Nanobody substitutions against an ATP-dependent protease peptidase subunit

The target is an ATP-dependent protease peptidase subunit from Alphaproteobacteria, possibly a single domain of it.

Target sequence: MKTVWMALGLVALCGSAAAQSACDWGNMRSEGSDENRELVVTNAVGDRSARLYWIDFDGKPVFYAEIPPNGRHVQQTLRRHVWIAENSYGYCDVIFTVENNVEIVIR

Starting nanobody, numbered sequentially along the chain: QVQLVESGGGLVQPGGSLRLSCAASRSITRTTDVGWYRQAPGKERESVASHSFLTGTNYADSVKGRFTISRDNAKNTVYLQMNSLKPEDTAVYYCTTTDPPSGLRSWGQGTQVTVSS

All structures and binding effects described here come from computation rather than measurement.

The first trial makes S102G+G103N in CDR3 of the starting design, which serves as the template until a variant improves on it. Binder S102 rests against target Q76, and binder G103 grazes target L78. With these substitutions, the complex is predicted to form less readily. The variant cannot be placed reliably on the target. Losing the serine side chain may loosen the loop, or asparagine may not suit a backbone shape that glycine allows.

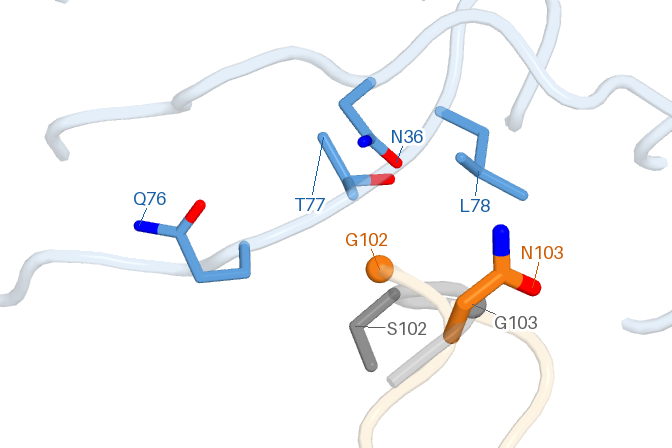
S102G+G103N beside target Q76 and L78, with old side chains in gray, new ones in orange and target residues in blue. Each close-up shows one of several predicted models, with close polar atoms joined by dashes; the description keeps to bonds found in a majority of the models.

Trial 2 makes P101E+S102T. Besides the serine on target Q76, this replaces a proline that nestles against target W54, Y64 and W83 while its backbone hydrogen-bonds to target T77 and L78. Carrying the pair, the binder is expected to bind far worse than the template. No dependable binding mode emerges. Glutamate probably puts a charge among aromatic rings and gives up the rigidity that lines up those hydrogen bonds.

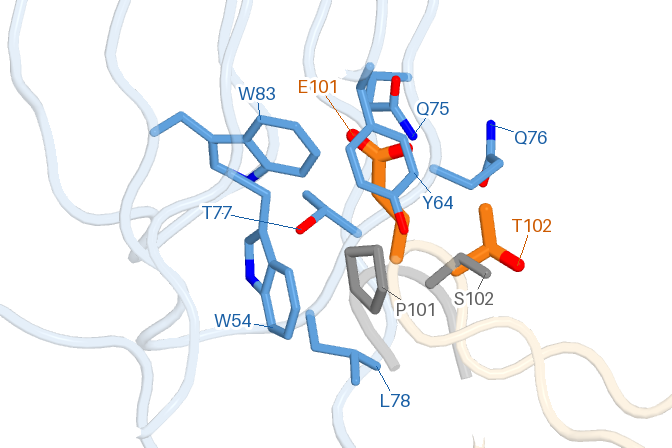
P101E+S102T, overlaid on the template's pose, near target W54, Y64 and W83.

Trial 3 makes T31L+F53Y+P100E+S102T. Binder T31 lies against target W54 and D56, F53 against target F57 and D58, P100 against target W54 and F57, and S102 against target Q76. This variant is predicted to perform far worse than the template. Its position on the target is uncertain. Plausible causes are a carboxylate on an aromatic surface at binder 100 and crowding at 31, but none of the four substitutions is isolated.

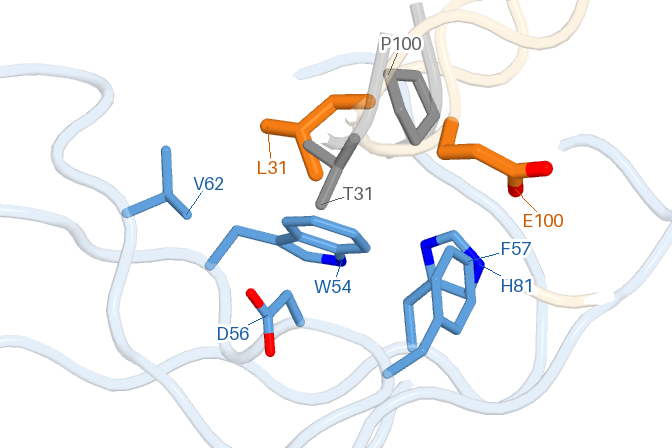
T31L and P100E near target W54, D56 and F57.

Trial 4 makes R30Q+S102L. Binder R30, in CDR1, forms salt bridges with target D56 and D58, though it also sits near the like-charged target K60; S102 touches target Q76. The upshot is much weaker predicted binding. The model finds no convincing arrangement for the pair of proteins. Neutral glutamine cannot keep the salt bridges, which likely outweigh the repulsion from the lysine, and leucine may also be too large at 102.

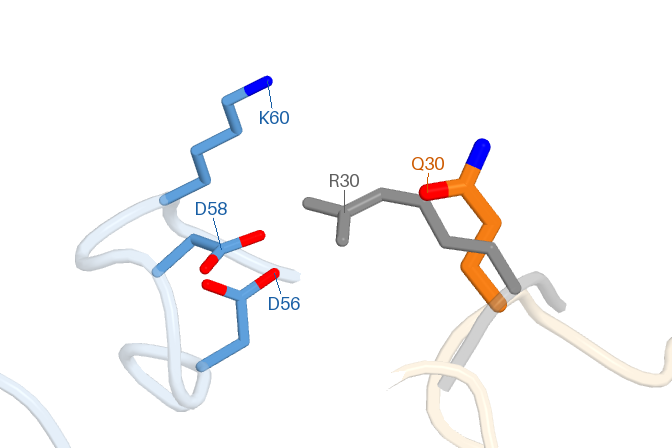
R30Q, overlaid on the template's pose, near target D56, D58 and K60.

Trial 5 makes T31S+F53Y, changing the CDR1 threonine on target W54 and D56 and the CDR2 phenylalanine on target F57 and D58. The computed verdict is beneficial, and the variant becomes the template. Binder S31 now meets target W54 and F57, while Y53 stays on target F57 and hydrogen-bonds to D58. Binder D99 settles against target Y64, although binder R30 loses its salt bridge to target D56 and binder L54 leaves target F57. The smaller serine may allow a closer fit, and the tyrosine hydroxyl suits an aspartate; either could account for the gain.

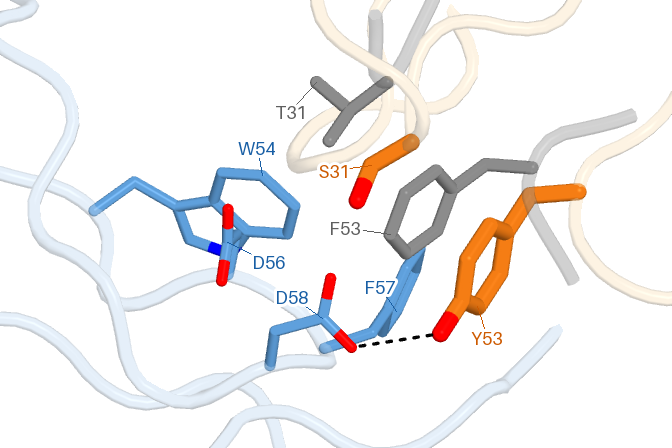
T31S+F53Y beside target W54, D56, F57 and D58.

Trial 6 makes T29S+S52T+Y53F+L104R. Binder T29 and S52 have no lasting contact with the target, Y53 holds target F57 and D58, and L104 leans on target Q76. If the binder takes these substitutions, the complex is expected to form far less readily. No trustworthy pose results, and the contacts do not settle why. Phenylalanine already served at 53 in the starting design, so the new charge at 104 or the branched side chain at 52 may contribute.

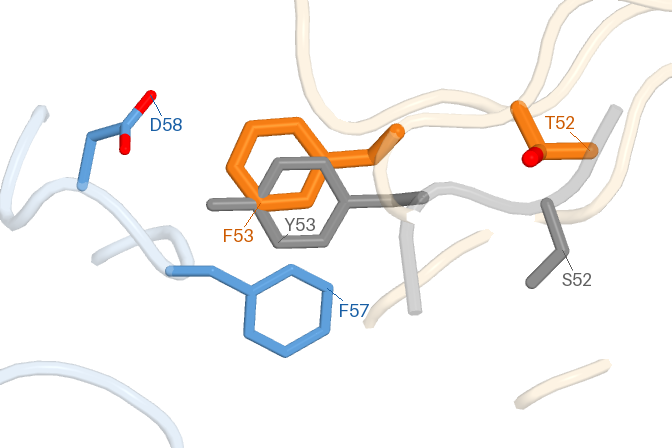
Y53F and S52T near target F57 and D58.

Trial 7 makes Y53H+D99N. Binder Y53 touches target F57 and hydrogen-bonds to D58, while binder D99 both touches and hydrogen-bonds to target Y64. Carrying these substitutions, the binder is predicted to bind much worse than the template. Its placement becomes unreliable. Asparagine is a weaker hydrogen-bond acceptor than aspartate, and histidine offers a smaller, more polar ring, so both contacts may suffer.

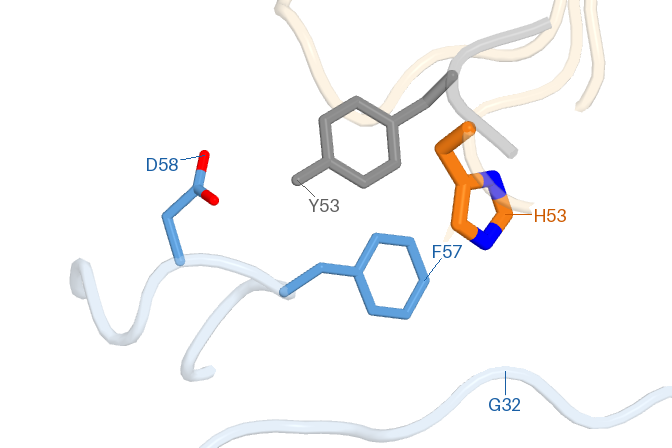
Y53H near target F57 and D58.

Trial 8 makes R30Y+S31R+P100K+S102H. Binder R30 pairs with target D58, S31 and P100 both lie on target W54 and F57, and S102 meets target Q76. Against the target, the variant's modelled performance falls far below the template's. It has no well-defined pose. A salt bridge is removed while long, charged side chains arrive where compact ones met aromatic rings, and any of these changes could be costly.

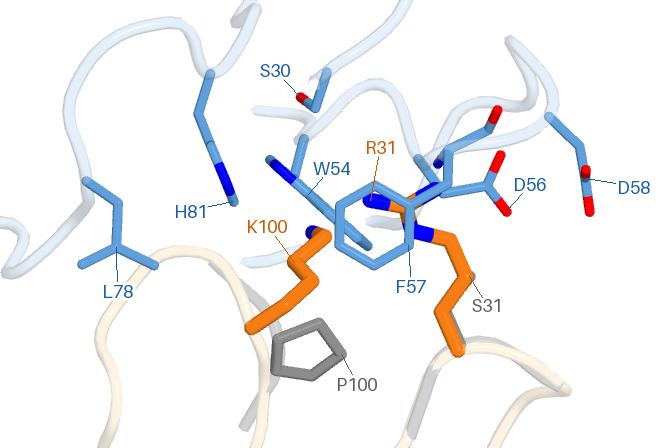
P100K and S31R, overlaid on the template's pose, near target W54, D56 and F57.

Trial 9 makes R26P+Y53R+P100N+P101G. Binder R26 touches target Y64 and hydrogen-bonds to the backbone of target F63, and Y53 holds target F57 and D58. The two prolines together cover target W54, F57, Y64 and W83. What comes out is far poorer predicted binding. The binder finds no clear seat. Replacing both prolines probably strips CDR3 of stiffness and nonpolar surface, on top of the contacts put at risk in the other loops.

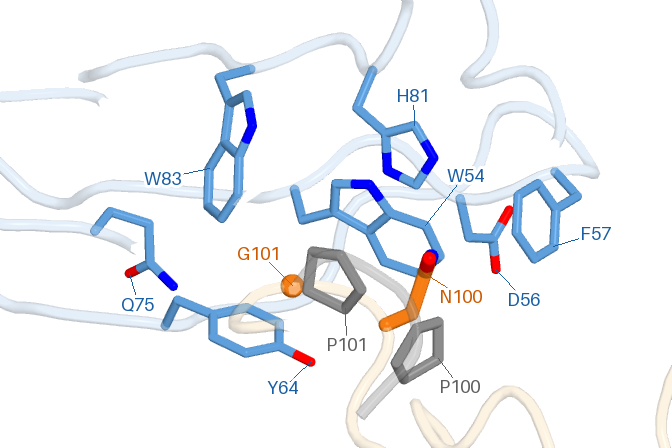
P101G and P100N, overlaid on the template's pose, near target W54, F57, Y64 and W83.

Trial 10 makes T29S+L54F. Binder T29 has no persistent target contact, and binder L54 only brushes target G32. The prediction judges the pair beneficial, so it passes into the template. Binder F54 lies against target G32 and F57, S29 lightly touches target D56 and V62, and binder S31 gains a hydrogen bond to the backbone of target F57. The broad ring probably covers surface that leucine was missing, though the serine may share the credit.

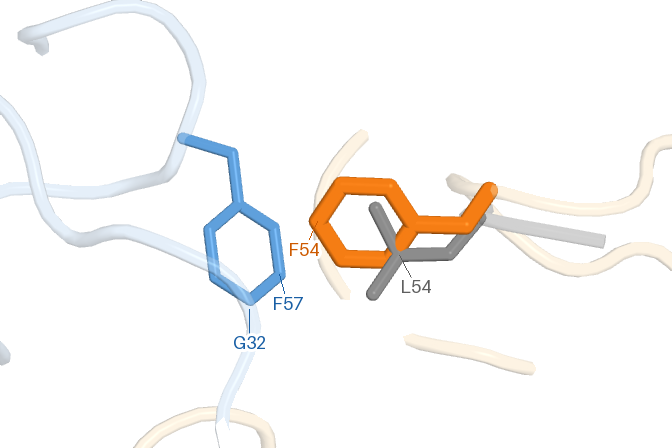
L54F beside target G32 and F57.

Trial 11 makes S29R+Y53F+F54Y+P100I. Binder S29 skims target D56 and V62, Y53 engages target F57 and D58, F54 sits on target G32 and F57, and P100 on target W54 and F57. With these substitutions, the complex is predicted to form more readily, and all four enter the template. Binder R29 stretches along target V62 and Y64 and hydrogen-bonds to the backbone of target F63. Binder Y54 touches target D56 and F57 and hydrogen-bonds to D56, while F53 drops out of steady contact. Binder I100 keeps the proline's aromatic partners.

Nearby, binder R30 regains its salt bridge to target D56, again close to K60, and binder S31 trades its contacts with target F57 for a hydrogen bond to Y64. The gain plausibly comes from this wider polar network around a preserved nonpolar center, and cannot be assigned to one substitution.

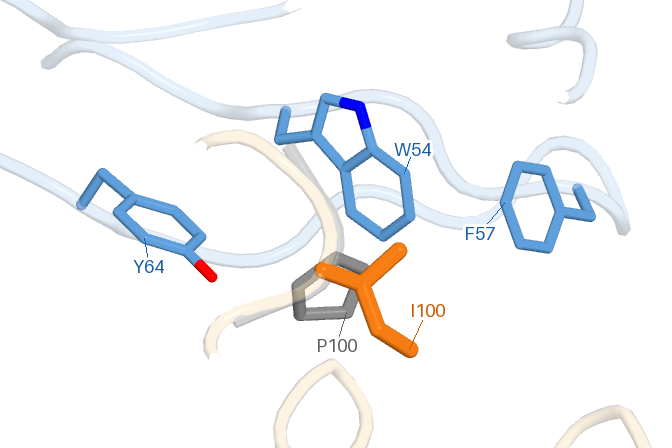
P100I beside target W54, F57 and Y64.

Trial 12 makes R30S+S31G. Binder R30 bridges target D56 and D58, and binder S31 lies against target W54 and Y64, hydrogen-bonding to the latter. Carrying both substitutions, the binder is expected to bind far worse than the template. Binder S30 manages only a hydrogen bond to target D56, and G31 scarcely reaches target W54. Moving the positive charge away from target K60 apparently does not make up for losing the salt bridges and the contact with target Y64.

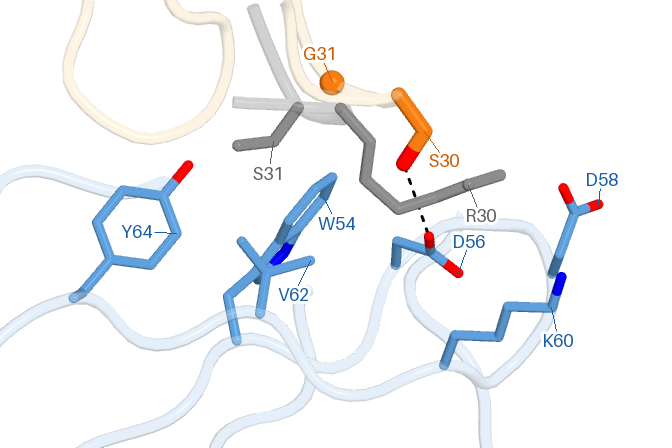
R30S+S31G near target W54, D56, D58, K60 and Y64.

Trial 13 makes R30V+Y54L. Both old residues engage target D56: binder R30 by a salt bridge, as with target D58, and binder Y54 by a hydrogen bond, while also touching target F57. The variant is predicted to perform far worse than the template. No reliable complex is obtained. Two aliphatic side chains likely leave the target's aspartates without polar partners.

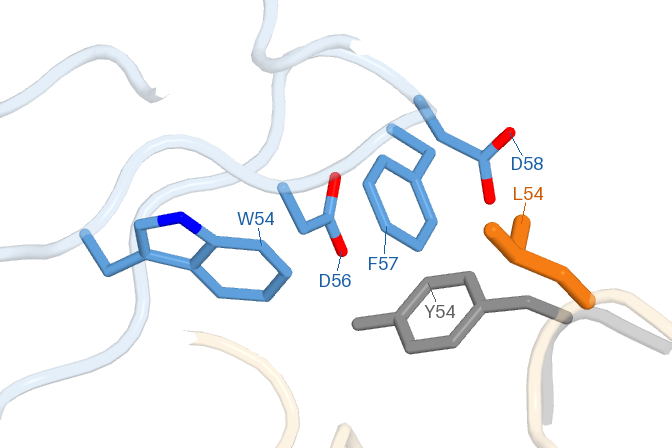
Y54L, overlaid on the template's pose, near target D56, F57 and D58.

Trial 14 makes R29S+Y54L. Binder R29 runs along target V62 and Y64 and bonds to the F63 backbone, while binder Y54 holds target D56 and F57. In short, predicted binding is much weaker. The model cannot settle on a pose. Serine and leucine each occupied these positions in earlier templates, but made only light contact there, so the present template seems to depend on the reach of the arginine, the tyrosine or both.

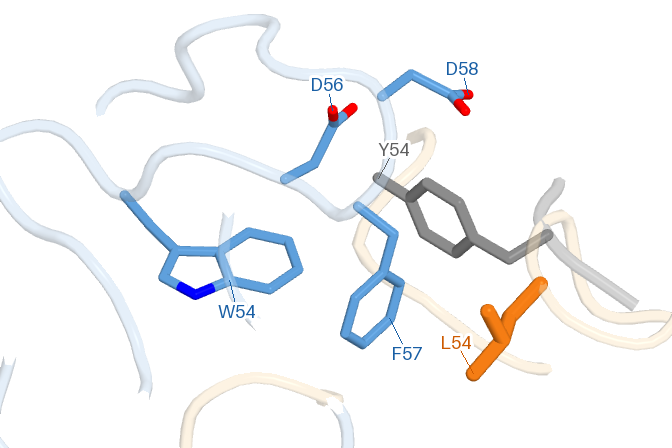
Y54L near target W54, D56 and F57.

Trial 15 makes S31L+I100Y+P101Y+S102R. Binder S31 touches target W54 and Y64, I100 target W54 and F57, P101 target W54, Y64 and W83, and S102 target Q76. The computed verdict is strongly detrimental. How this variant would sit is unclear. Every replacement is bulkier, which suggests that the target's aromatic surface leaves little room, even for other aromatic rings.

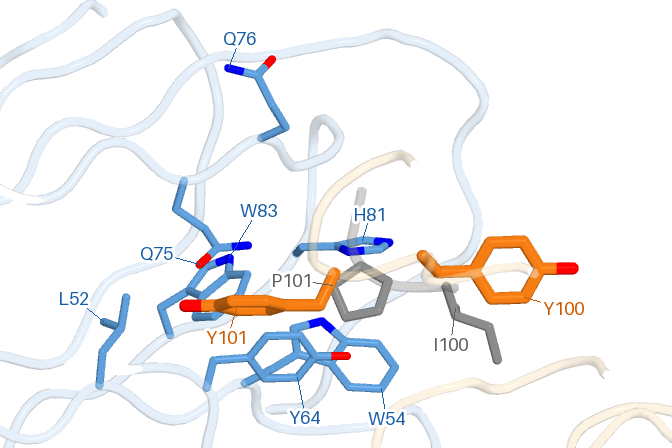
P101Y and I100Y, overlaid on the template's pose, near target W54, Y64 and W83.

Trial 16 makes R29N+Y54K, replacing the binder arginine on target V62, F63 and Y64 and the binder tyrosine on target D56 and F57. After these substitutions, the complex is expected to form far less readily. No credible pose is found. Asparagine is probably too short to reach the target backbone, and lysine, although it could pair with an aspartate, has no ring to lay against target F57.

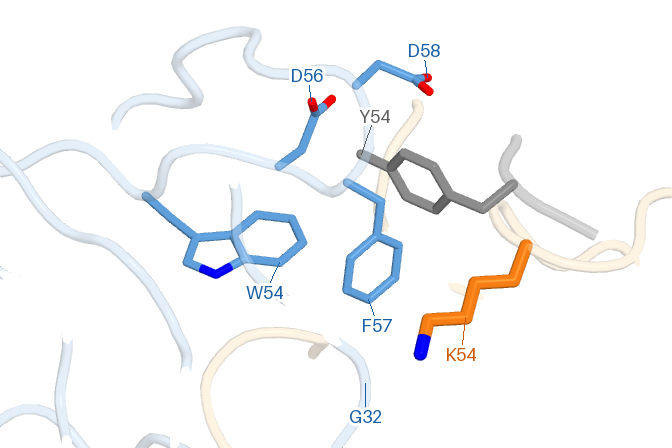
Y54K, overlaid on the template's pose, near target D56, F57 and D58.

Trial 17 makes S31Y+P101N. Both old residues touch target W54 and Y64, and binder P101 also meets target W83 and makes backbone hydrogen bonds to target T77 and L78. Carrying this pair, the binder is predicted to bind far worse than the template. Its docking is left unresolved. Tyrosine may overfill the serine's space, while asparagine is more polar and flexible than the proline it replaces.

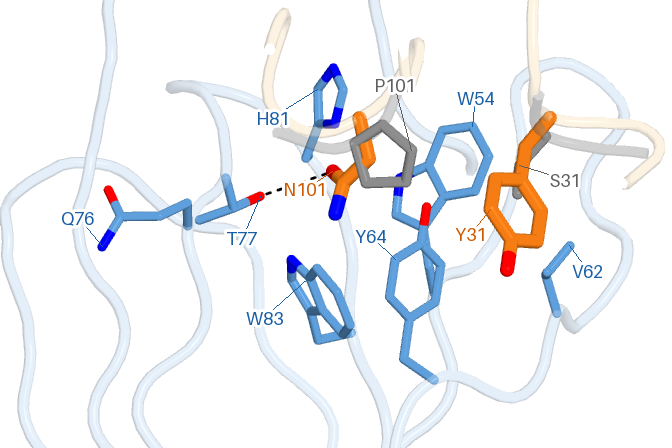
P101N+S31Y near target W54, Y64 and W83.

The best design overall is the trial 11 variant, which differs from the start by T29R+T31S+L54Y+P100I. It is predicted to bind far better than the starting design, and its interface is modelled with confidence.

Final sequence: QVQLVESGGGLVQPGGSLRLSCAASRSIRRSTDVGWYRQAPGKERESVASHSFYTGTNYADSVKGRFTISRDNAKNTVYLQMNSLKPEDTAVYYCTTTDIPSGLRSWGQGTQVTVSS

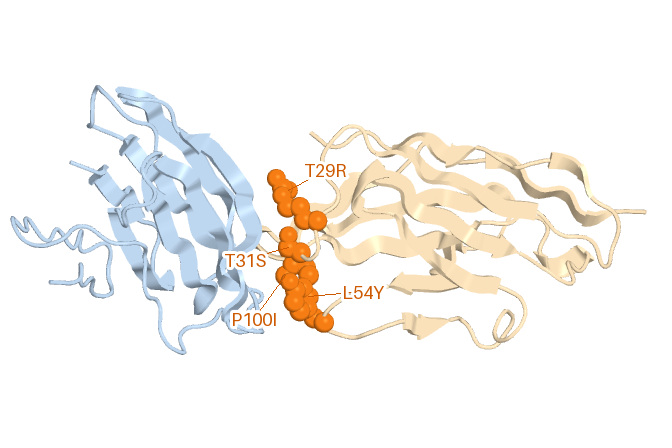
The whole final complex, with the target in pale blue, the binder in pale orange and the side chains that differ from the start as orange spheres.

The predictions favor a binder that covers the target's aromatic residues W54, F57, Y64 and W83 with compact side chains. In CDR3 that means a nonpolar residue such as isoleucine at 100, and proline at 101, whose backbone also pairs with target T77 and L78. Aspartate at binder 99 and a small serine at 31 supply hydrogen bonds to target Y64, and serine at binder 102 suits target Q76.

Around this center, the predictions favor arginine at binder 30 for target D56 and D58, and a side chain with arginine's reach at 29 for target V62, Y64 and the F63 backbone. At binder 54 they favor an aromatic ring on target F57, with tyrosine adding a hydrogen bond to target D56. Binder 53 accepts phenylalanine or tyrosine, depending on its neighbors.

They disfavor charged or polar side chains at binder 100, replacing P101, bulk or glycine at 31, losing the positive charge at 30, and shortening 29 while removing the ring at 54. Every trial combines substitutions, so these preferences are inferred from recurring patterns rather than established one position at a time.